# Pairing with a strand of a Flavobacterium alpha-L-fucosidase

This site on alpha-L-fucosidase from an unclassified Flavobacterium poses a mixed chemical problem. A strand offers backbone groups that need hydrogen-bond partners, neighbouring helices present nonpolar side chains, and the surrounding loops add polar groups. A binder has to accommodate all of them in one fold.

Target sequence: MGECYYKRSIFEEHKYKSAKTVIHILIDVVSKNGNLCLNIPLRGDGTIDEDERNVVLEIGQWMKINSEAIYNTRPWTVFGEGPAQESAAPLSAQGFNEGGGKPFSALDYRFTTKGNSLYVIGLGWPENGKTLIKSLSMGNPMRLDSINRIELLGAGELKFVRKEDGLEVILPSNRPELNYAYVLKIN

Starting binder sequence: SIKDRLNPGGEIIENEDGNVLLILQPDPDAGVAKLMIITPPLSDDDIEILKENFGFTDDDIAELE

Structure prediction before any mutation:
Amino acid sequence: MGECYYKRSIFEEHKYKSAKTVIHILIDVVSKNGNLCLNIPLRGDGTIDEDERNVVLEIGQWMKINSEAIYNTRPWTVFGEGPAQESAAPLSAQGFNEGGGKPFSALDYRFTTKGNSLYVIGLGWPENGKTLIKSLSMGNPMRLDSINRIELLGAGELKFVRKEDGLEVILPSNRPELNYAYVLKIN
Amino acid sequence: SIKDRLNPGGEIIENEDGNVLLILQPDPDAGVAKLMIITPPLSDDDIEILKENFGFTDDDIAELE
Repeated sequence: MGECYYKRSIFEEHKYKSAKTVIHILIDVVSKNGNLCLNIPLRGDGTIDEDERNVVLEIGQWMKINSEAIYNTRPWTVFGEGPAQESAAPLSAQGFNEGGGKPFSALDYRFTTKGNSLYVIGLGWPENGKTLIKSLSMGNPMRLDSINRIELLGAGELKFVRKEDGLEVILPSNRPELNYAYVLKIN
Repeated sequence: SIKDRLNPGGEIIENEDGNVLLILQPDPDAGVAKLMIITPPLSDDDIEILKENFGFTDDDIAELE
């Protein structure tokens, strides 16, 4: 797979990135106003390895459900939260350093906006089926005056409680496929 | 059209509205296939990559925006 940029275009060549890894990189890059382009090695006969082709197809499937949160969006006032970005991350042509930071988890979120919608992208499905999004707490008045509706892209409207320590959204008990990244659309 | 620019094994993935989400463009001479995830608005760097590495024209790129 290749190198990732914080900026709008990247190039990276690397053996076997999973669709999960690529989608997580995409979400991190886009929340920071960047774009993603990757090289995929060809075999000697000029074909793409079946495992690499399946990665491309899985990315495509995720995008068909969730691209609303990526396509024609802008960064929000905060790009994200969670343990994966607790230290300042150096962003360069070498891009995302998987060995130098904590992996993305159910505590990691990224944010994008489009029109009157805020998209909250969870980078791991919480085991107890509930989010806690600290950037959207009741005590954070500068970051959204009211929350009227929360929808899981690919599914439907969800129940939520805006608490003093964060926004709690009740996720479906039946986990959707490709839930290593899921999108809450908030109006 | 963008489909006319694809080398053998190339692929375009679109959403239901016909927006292009991904472009896969094999380049056997370079030993790689390039995968571009299309996230408009496209930057000048994105446009340069699409022209130089994917073989697209200005008209092709206009279809992506």

All structures here are computer models, and every effect on binding is an estimate that has not been checked by experiment.

The 65-residue minibinder lays its third strand along the target, making backbone hydrogen bonds to target Leu36, Leu38, Ile40 and Leu42. Its first two strands lie against the helical surface. Each trial mutates the current lead, the best binder so far, which is initially the starting design.

## The binder's sheet and its flanking helices

Trial 1 changes isoleucine 13 to methionine in the first strand and leucine 24 to tyrosine in the second. Predicted affinity is essentially unchanged, and neither mutation is kept. Methionine retains the contact with target Gly60 and reaches Lys64, while tyrosine only grazes target Ile48, against which leucine packs. Binder Glu11 also loses its salt bridge to target Arg53, so gains and losses may cancel.

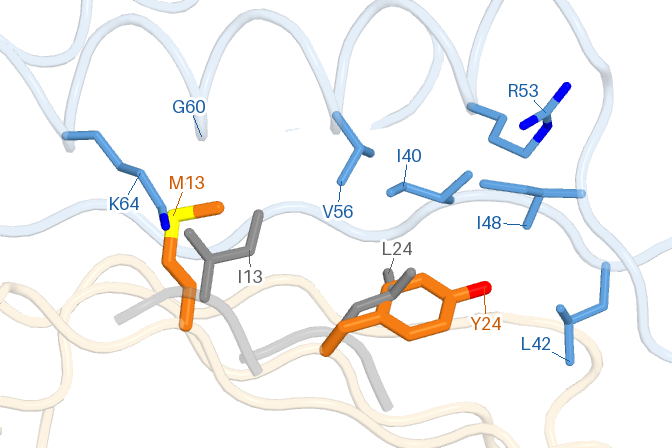
Isoleucine 13 to methionine and leucine 24 to tyrosine near target Ile48, Gly60 and Lys64, with old side chains gray, new ones orange and target residues blue. Throughout, dashed lines are the polar contacts of just the one model drawn; the text counts only contacts that most of the models share.

Trial 2 changes leucine 35 to aspartate in the third strand and threonine 39 to leucine in the following loop. The pair is predicted to be severely damaging. In the current lead, Leu35 nestles against target Ile40 and Val56, and binder Thr39 hydrogen-bonds to target Asn35. The variant cannot be placed reliably, so its contacts are unknown. Burying a charge among nonpolar groups is a plausible cause, as is removing the hydroxyl.

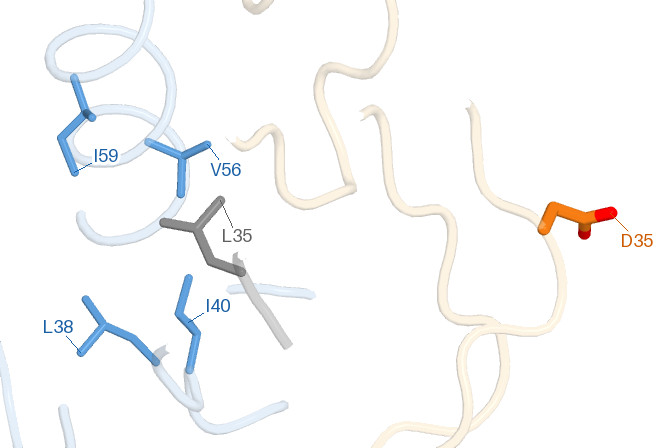
Leucine 35 to aspartate, overlaid on the earlier design's pose, among target Leu38, Ile40, Val56 and Ile59.

In trial 3, isoleucine 38 to leucine in that loop accompanies isoleucine 49 to tryptophan in the first helix. Predicted affinity increases, and both mutations enter the current lead. The isoleucines hardly reach the target, whereas leucine rests on target Asn35 and the broad indole ring covers target Ile10, Glu12 and Cys37. Binder Leu64 also gains a backbone hydrogen bond to target Tyr71. Better packing probably helps, though neither mutation can be credited alone.

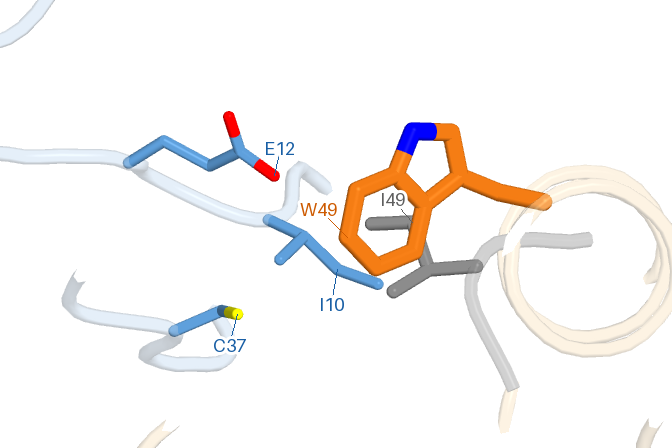
Isoleucine 49 to tryptophan beside target Ile10, Glu12 and Cys37, with the old binder overlaid on the new pose.

Trial 4 changes valine 32 to glycine in the third strand and leucine 64 to glycine in the second helix. The variant is predicted to bind far more weakly. Beforehand, valine lies against target Asn39 and Ile40, and the leucine's backbone bonds to target Tyr71; afterwards, no dependable binding arrangement emerges. Glycine removes packing surface and may loosen both strand and helix.

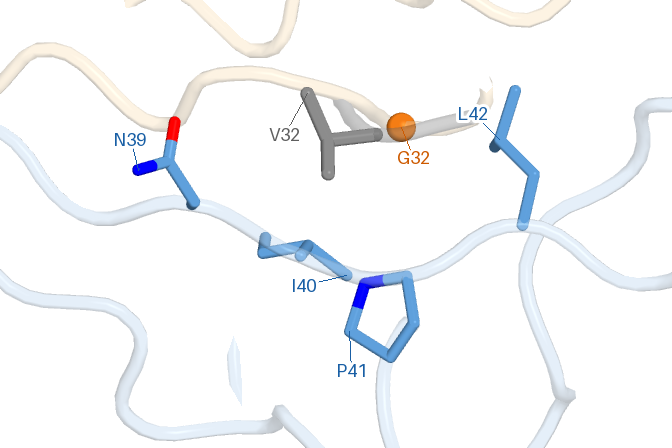
Valine 32 to glycine alongside target Asn39, Ile40, Pro41 and Leu42.

Trial 5 combines isoleucine 13 to threonine in the first strand with asparagine 19 to valine in the next loop, and predicted affinity decreases sharply. Threonine meets target Gly60 where the current lead's isoleucine meets target Lys64, and valine gives up asparagine's contact with target Tyr71. The binder shifts, losing packing on target Ile48, Met63 and Ser67. One or both original residues may help position the sheet.

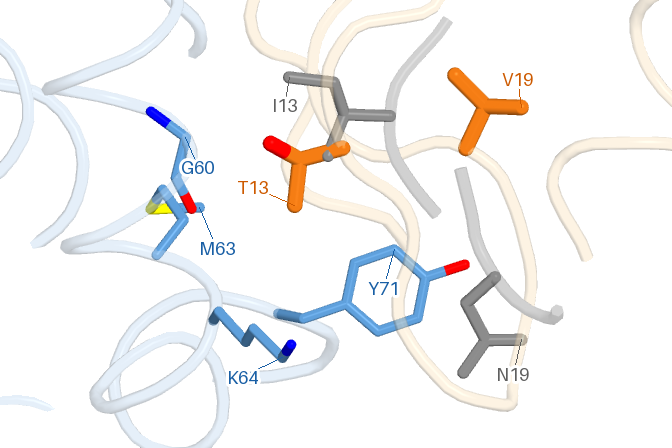
Isoleucine 13 to threonine and asparagine 19 to valine near target Gly60, Lys64 and Tyr71.

Trial 6 changes valine 32 to threonine and lysine 34 to tyrosine, both in the third strand. This design is predicted to bind more tightly and becomes the current lead. Threonine exchanges valine's packing for a hydrogen bond to the backbone of target Ile40. Tyrosine loses lysine's hydrogen bond to target Asn39 but still covers that residue and target Cys37. Both new residues suit strands, and the gain could come from threonine's hydroxyl, tyrosine's flat ring or both.

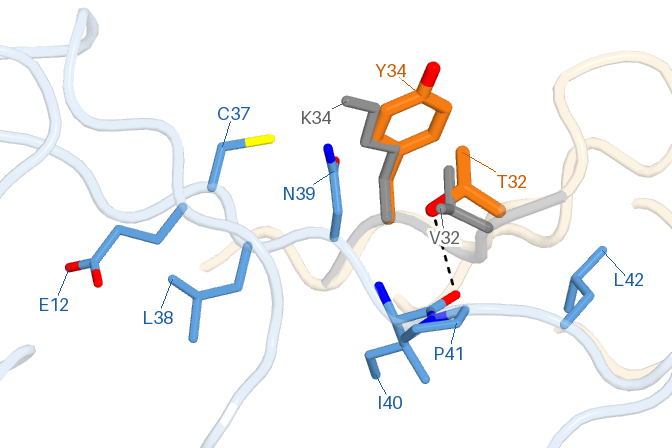
Valine 32 to threonine and lysine 34 to tyrosine opposite target Cys37, Asn39 and Ile40.

## The loops and the target's helical face

Trial 7 changes proline 41 to histidine in the loop after the third strand and aspartate 46 to glycine in the first helix. Predicted affinity falls steeply. Histidine, like proline, only brushes the target, while glycine forfeits aspartate's hydrogen bond to target Asn35. Binder Pro40 also leaves target Tyr71. The lost bond and a more flexible backbone may both contribute.

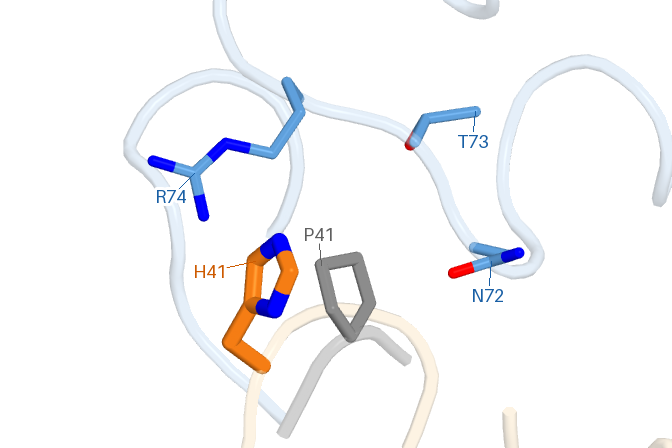
Proline 41 to histidine near target Asn72, Thr73 and Arg74.

Trial 8 makes two second-strand mutations, leucine 22 to glycine and aspartate 27 to glutamate, together predicted to be very damaging. Leucine's packing against target Val56 and Ile59 disappears, whereas either acidic residue merely skims target Leu42. Uncovering the nonpolar helical patch seems the likelier cause.

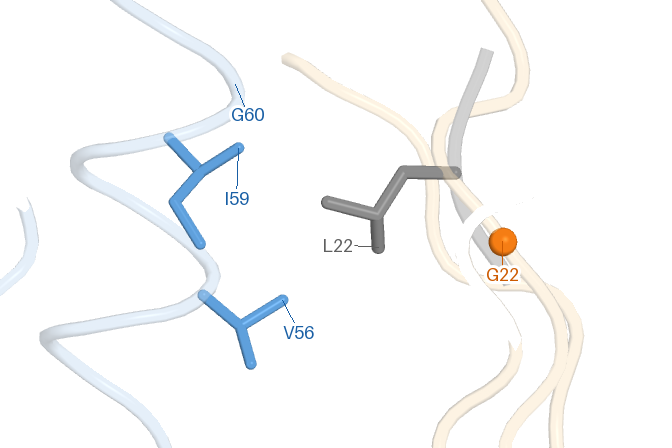
Leucine 22 to glycine facing target Val56, Ile59 and Gly60.

Trial 9 changes only asparagine 19 to aspartate, which is predicted to be tolerated but brings no clear gain and is not kept. Both loop residues rest against target Tyr71, suggesting that their shared shape matters more than charge here.

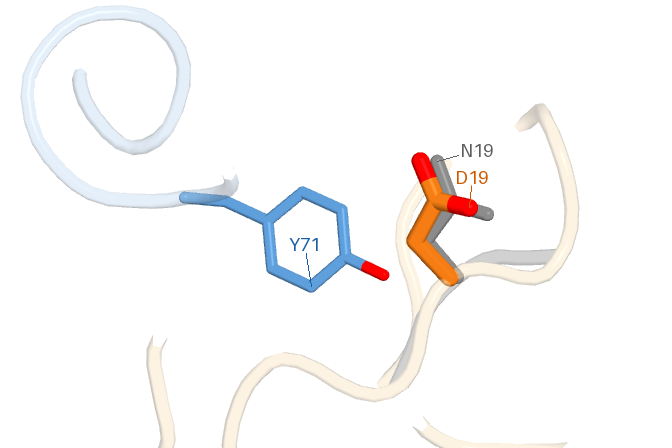
Asparagine 19 to aspartate beside target Tyr71.

## Around the target's strand

Trial 10 returns tyrosine 34 to lysine in the third strand and changes tryptophan 49 to aspartate in the first helix. Much weaker binding is predicted. Both rings cover target Cys37 in the current lead; now lysine scarcely reaches the strand and aspartate finds no stable partner. Binder Thr32, Ile37 and Leu38 lose contacts too, so the aromatic cover may support the wider strand pairing.

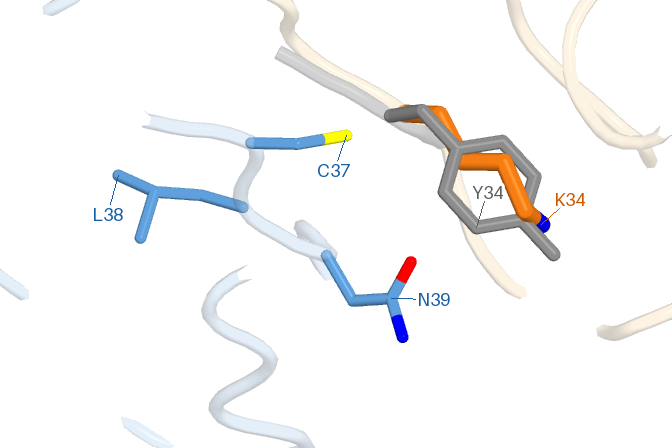
Tyrosine 34 to lysine across from target Cys37, Leu38 and Asn39.

Trial 11 changes leucine 21 to isoleucine in the second strand and methionine 36 to arginine in the third. Predicted affinity decreases greatly. Isoleucine keeps leucine's contacts with target Met63 and Ser67 but misses Tyr71. Arginine keeps target Cys37 and adds Cys4, yet neighbouring binder Ile37 and Leu38 lose packing. Altered branching or the new charge may disturb a close fit.

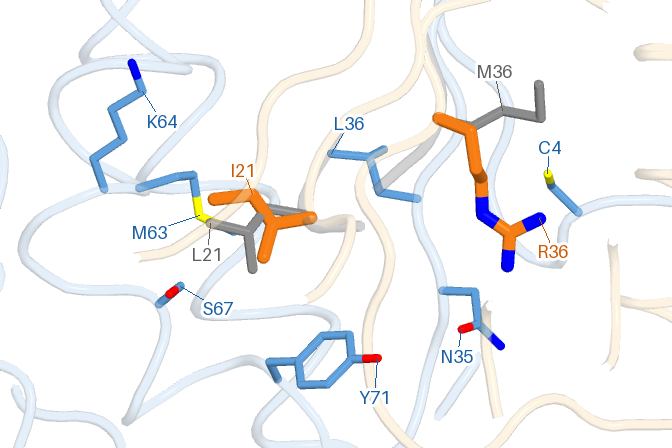
Leucine 21 to isoleucine and methionine 36 to arginine with target Cys4, Met63, Ser67 and Tyr71.

## The two ends of the paired strands

Trial 12 pairs leucine 24 to tyrosine in the second strand with threonine 39 to valine in the loop, and is predicted to weaken binding greatly. Tyrosine keeps target Ile48 but loses Val56. Valine retains a backbone hydrogen bond to target Asn35 but cannot make threonine's side-chain bonds to target Gly34 and Asn35. Because the tyrosine appears tolerated in trial 1, suspicion falls on the missing hydroxyl, although the surrounding sequences differ.

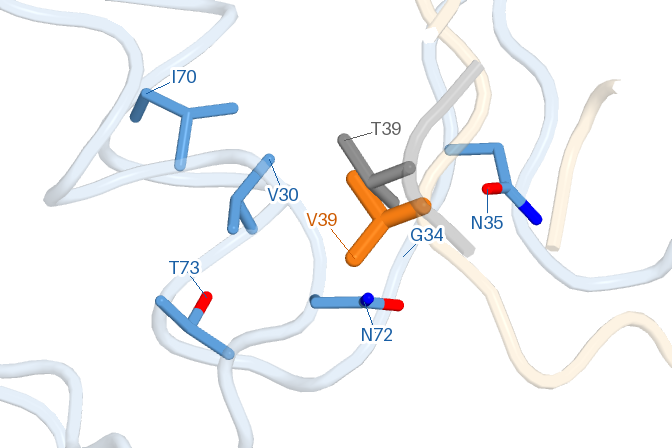
Threonine 39 to valine among target Val30, Gly34, Asn35 and Ile70.

With tyrosine 34 to tryptophan in the third strand and proline 40 to valine in the loop, the trial 13 design is predicted to bind more weakly. Tryptophan covers the same target residues as tyrosine. Valine packs and bonds with target Asn35 instead of resting on target Tyr71, and binder Thr39 and Asp46 lose hydrogen bonds. Loop rearrangement may outweigh the new contacts, though the larger ring could also contribute.

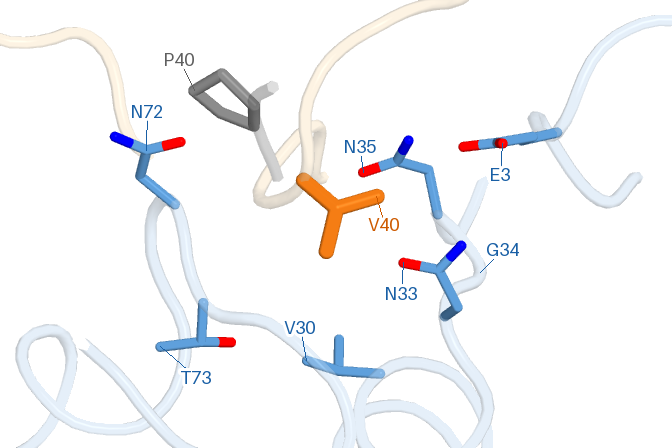
Proline 40 to valine near target Gly34, Asn35 and Asn72.

Trial 14 changes glycine 31 to leucine and alanine 33 to glutamine early in the third strand, a combination predicted to be highly damaging. Both positions keep their backbone hydrogen bonds. Leucine adds packing on target Leu42, Arg43 and Gly44, while glutamine meets target Leu42 in place of Ile48. Contacts on the helical face also rearrange, suggesting that the extra bulk changes how the sheet sits.

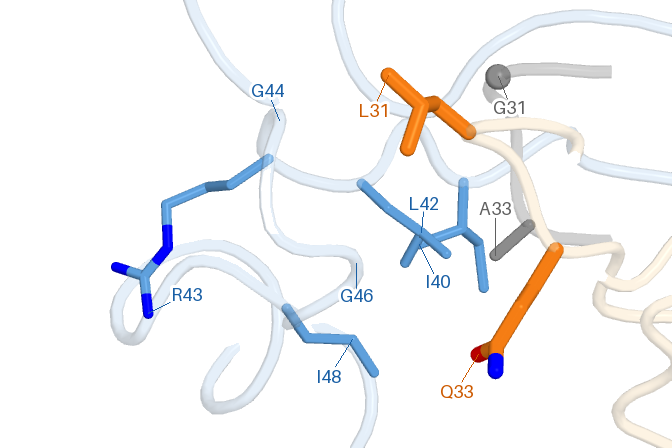
Glycine 31 to leucine and alanine 33 to glutamine beside target Ile40, Leu42 and Ile48.

Trial 15 changes proline 26 to lysine in the second strand and leucine 64 to alanine in the second helix. Predicted affinity drops markedly. Where proline just grazes target Ile48, lysine lies against target Leu42 and Ile48 and bonds to the backbone of target Gly46. Alanine preserves the backbone bond to target Tyr71. These local contacts do not explain the drop, although losses elsewhere, including binder Leu21's contact with target Tyr71, may matter.

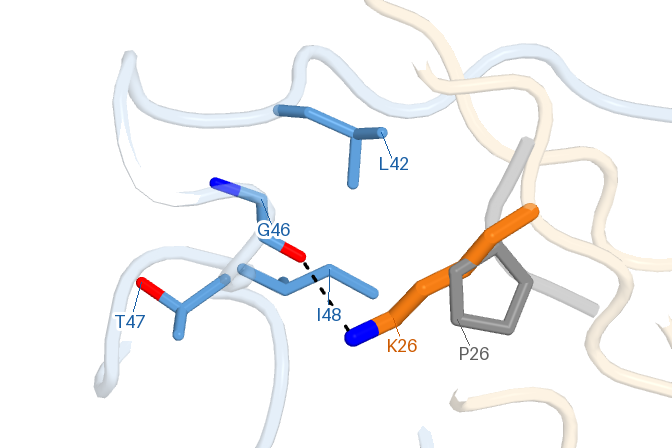
Proline 26 to lysine near target Leu42, Gly46 and Ile48.

Trial 16 changes threonine 39 to asparagine alone. This loop mutation is predicted to be advantageous and joins the current lead. The backbone bond to target Asn35 remains. Threonine's side-chain bonds and its packing on target Val30 and Ile70 give way to hydrogen bonds with the backbone of target Asn72 and Thr73. The longer amide side chain appears well matched to that loop.

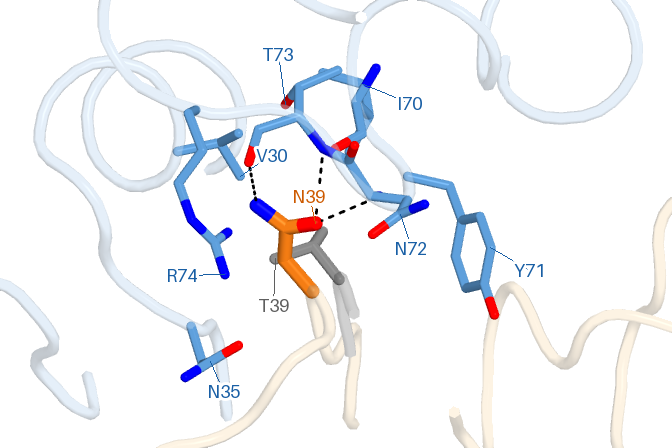
Threonine 39 to asparagine among target Asn35, Asn72 and Thr73.

## The whole interface

The best design carries Thr32, Tyr34, Leu38, Asn39 and Trp49. It is predicted to bind far more tightly than the starting binder, with a confidently modelled interface.

Final binder sequence: SIKDRLNPGGEIIENEDGNVLLILQPDPDAGTAYLMILNPPLSDDDIEWLKENFGFTDDDIAELE

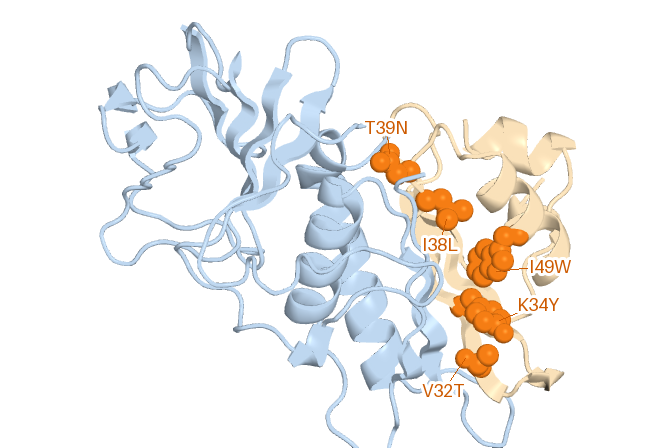
The final complex, with the target pale blue, the binder pale orange and side chains that differ from the start as orange spheres.

The predictions favor a binder strand that pairs with the target backbone through positions 31, 33, 35 and 37, with small residues at the first two and nonpolar ones at the others. Binder Ile13 and leucines 21, 22 and 24 cover the helical face, while Tyr34, Met36 and Trp49 gather around target Cys37 and binder Leu38 rests on target Asn35. Hydrogen-bonding side chains are favored at binder positions 32, 39 and 46, with the most direct evidence for asparagine at 39.

Most mutations come in pairs, so the warnings are less certain for any single position. The predictions argue against charge at binder positions 35, 36 and 49, bulk at 31 and 33, nonpolar residues at 39, glycine in place of contacting residues, and replacement of prolines 26, 40 and 41. They favor added contacts that leave the strand pairing and the packing on the target's helices largely intact.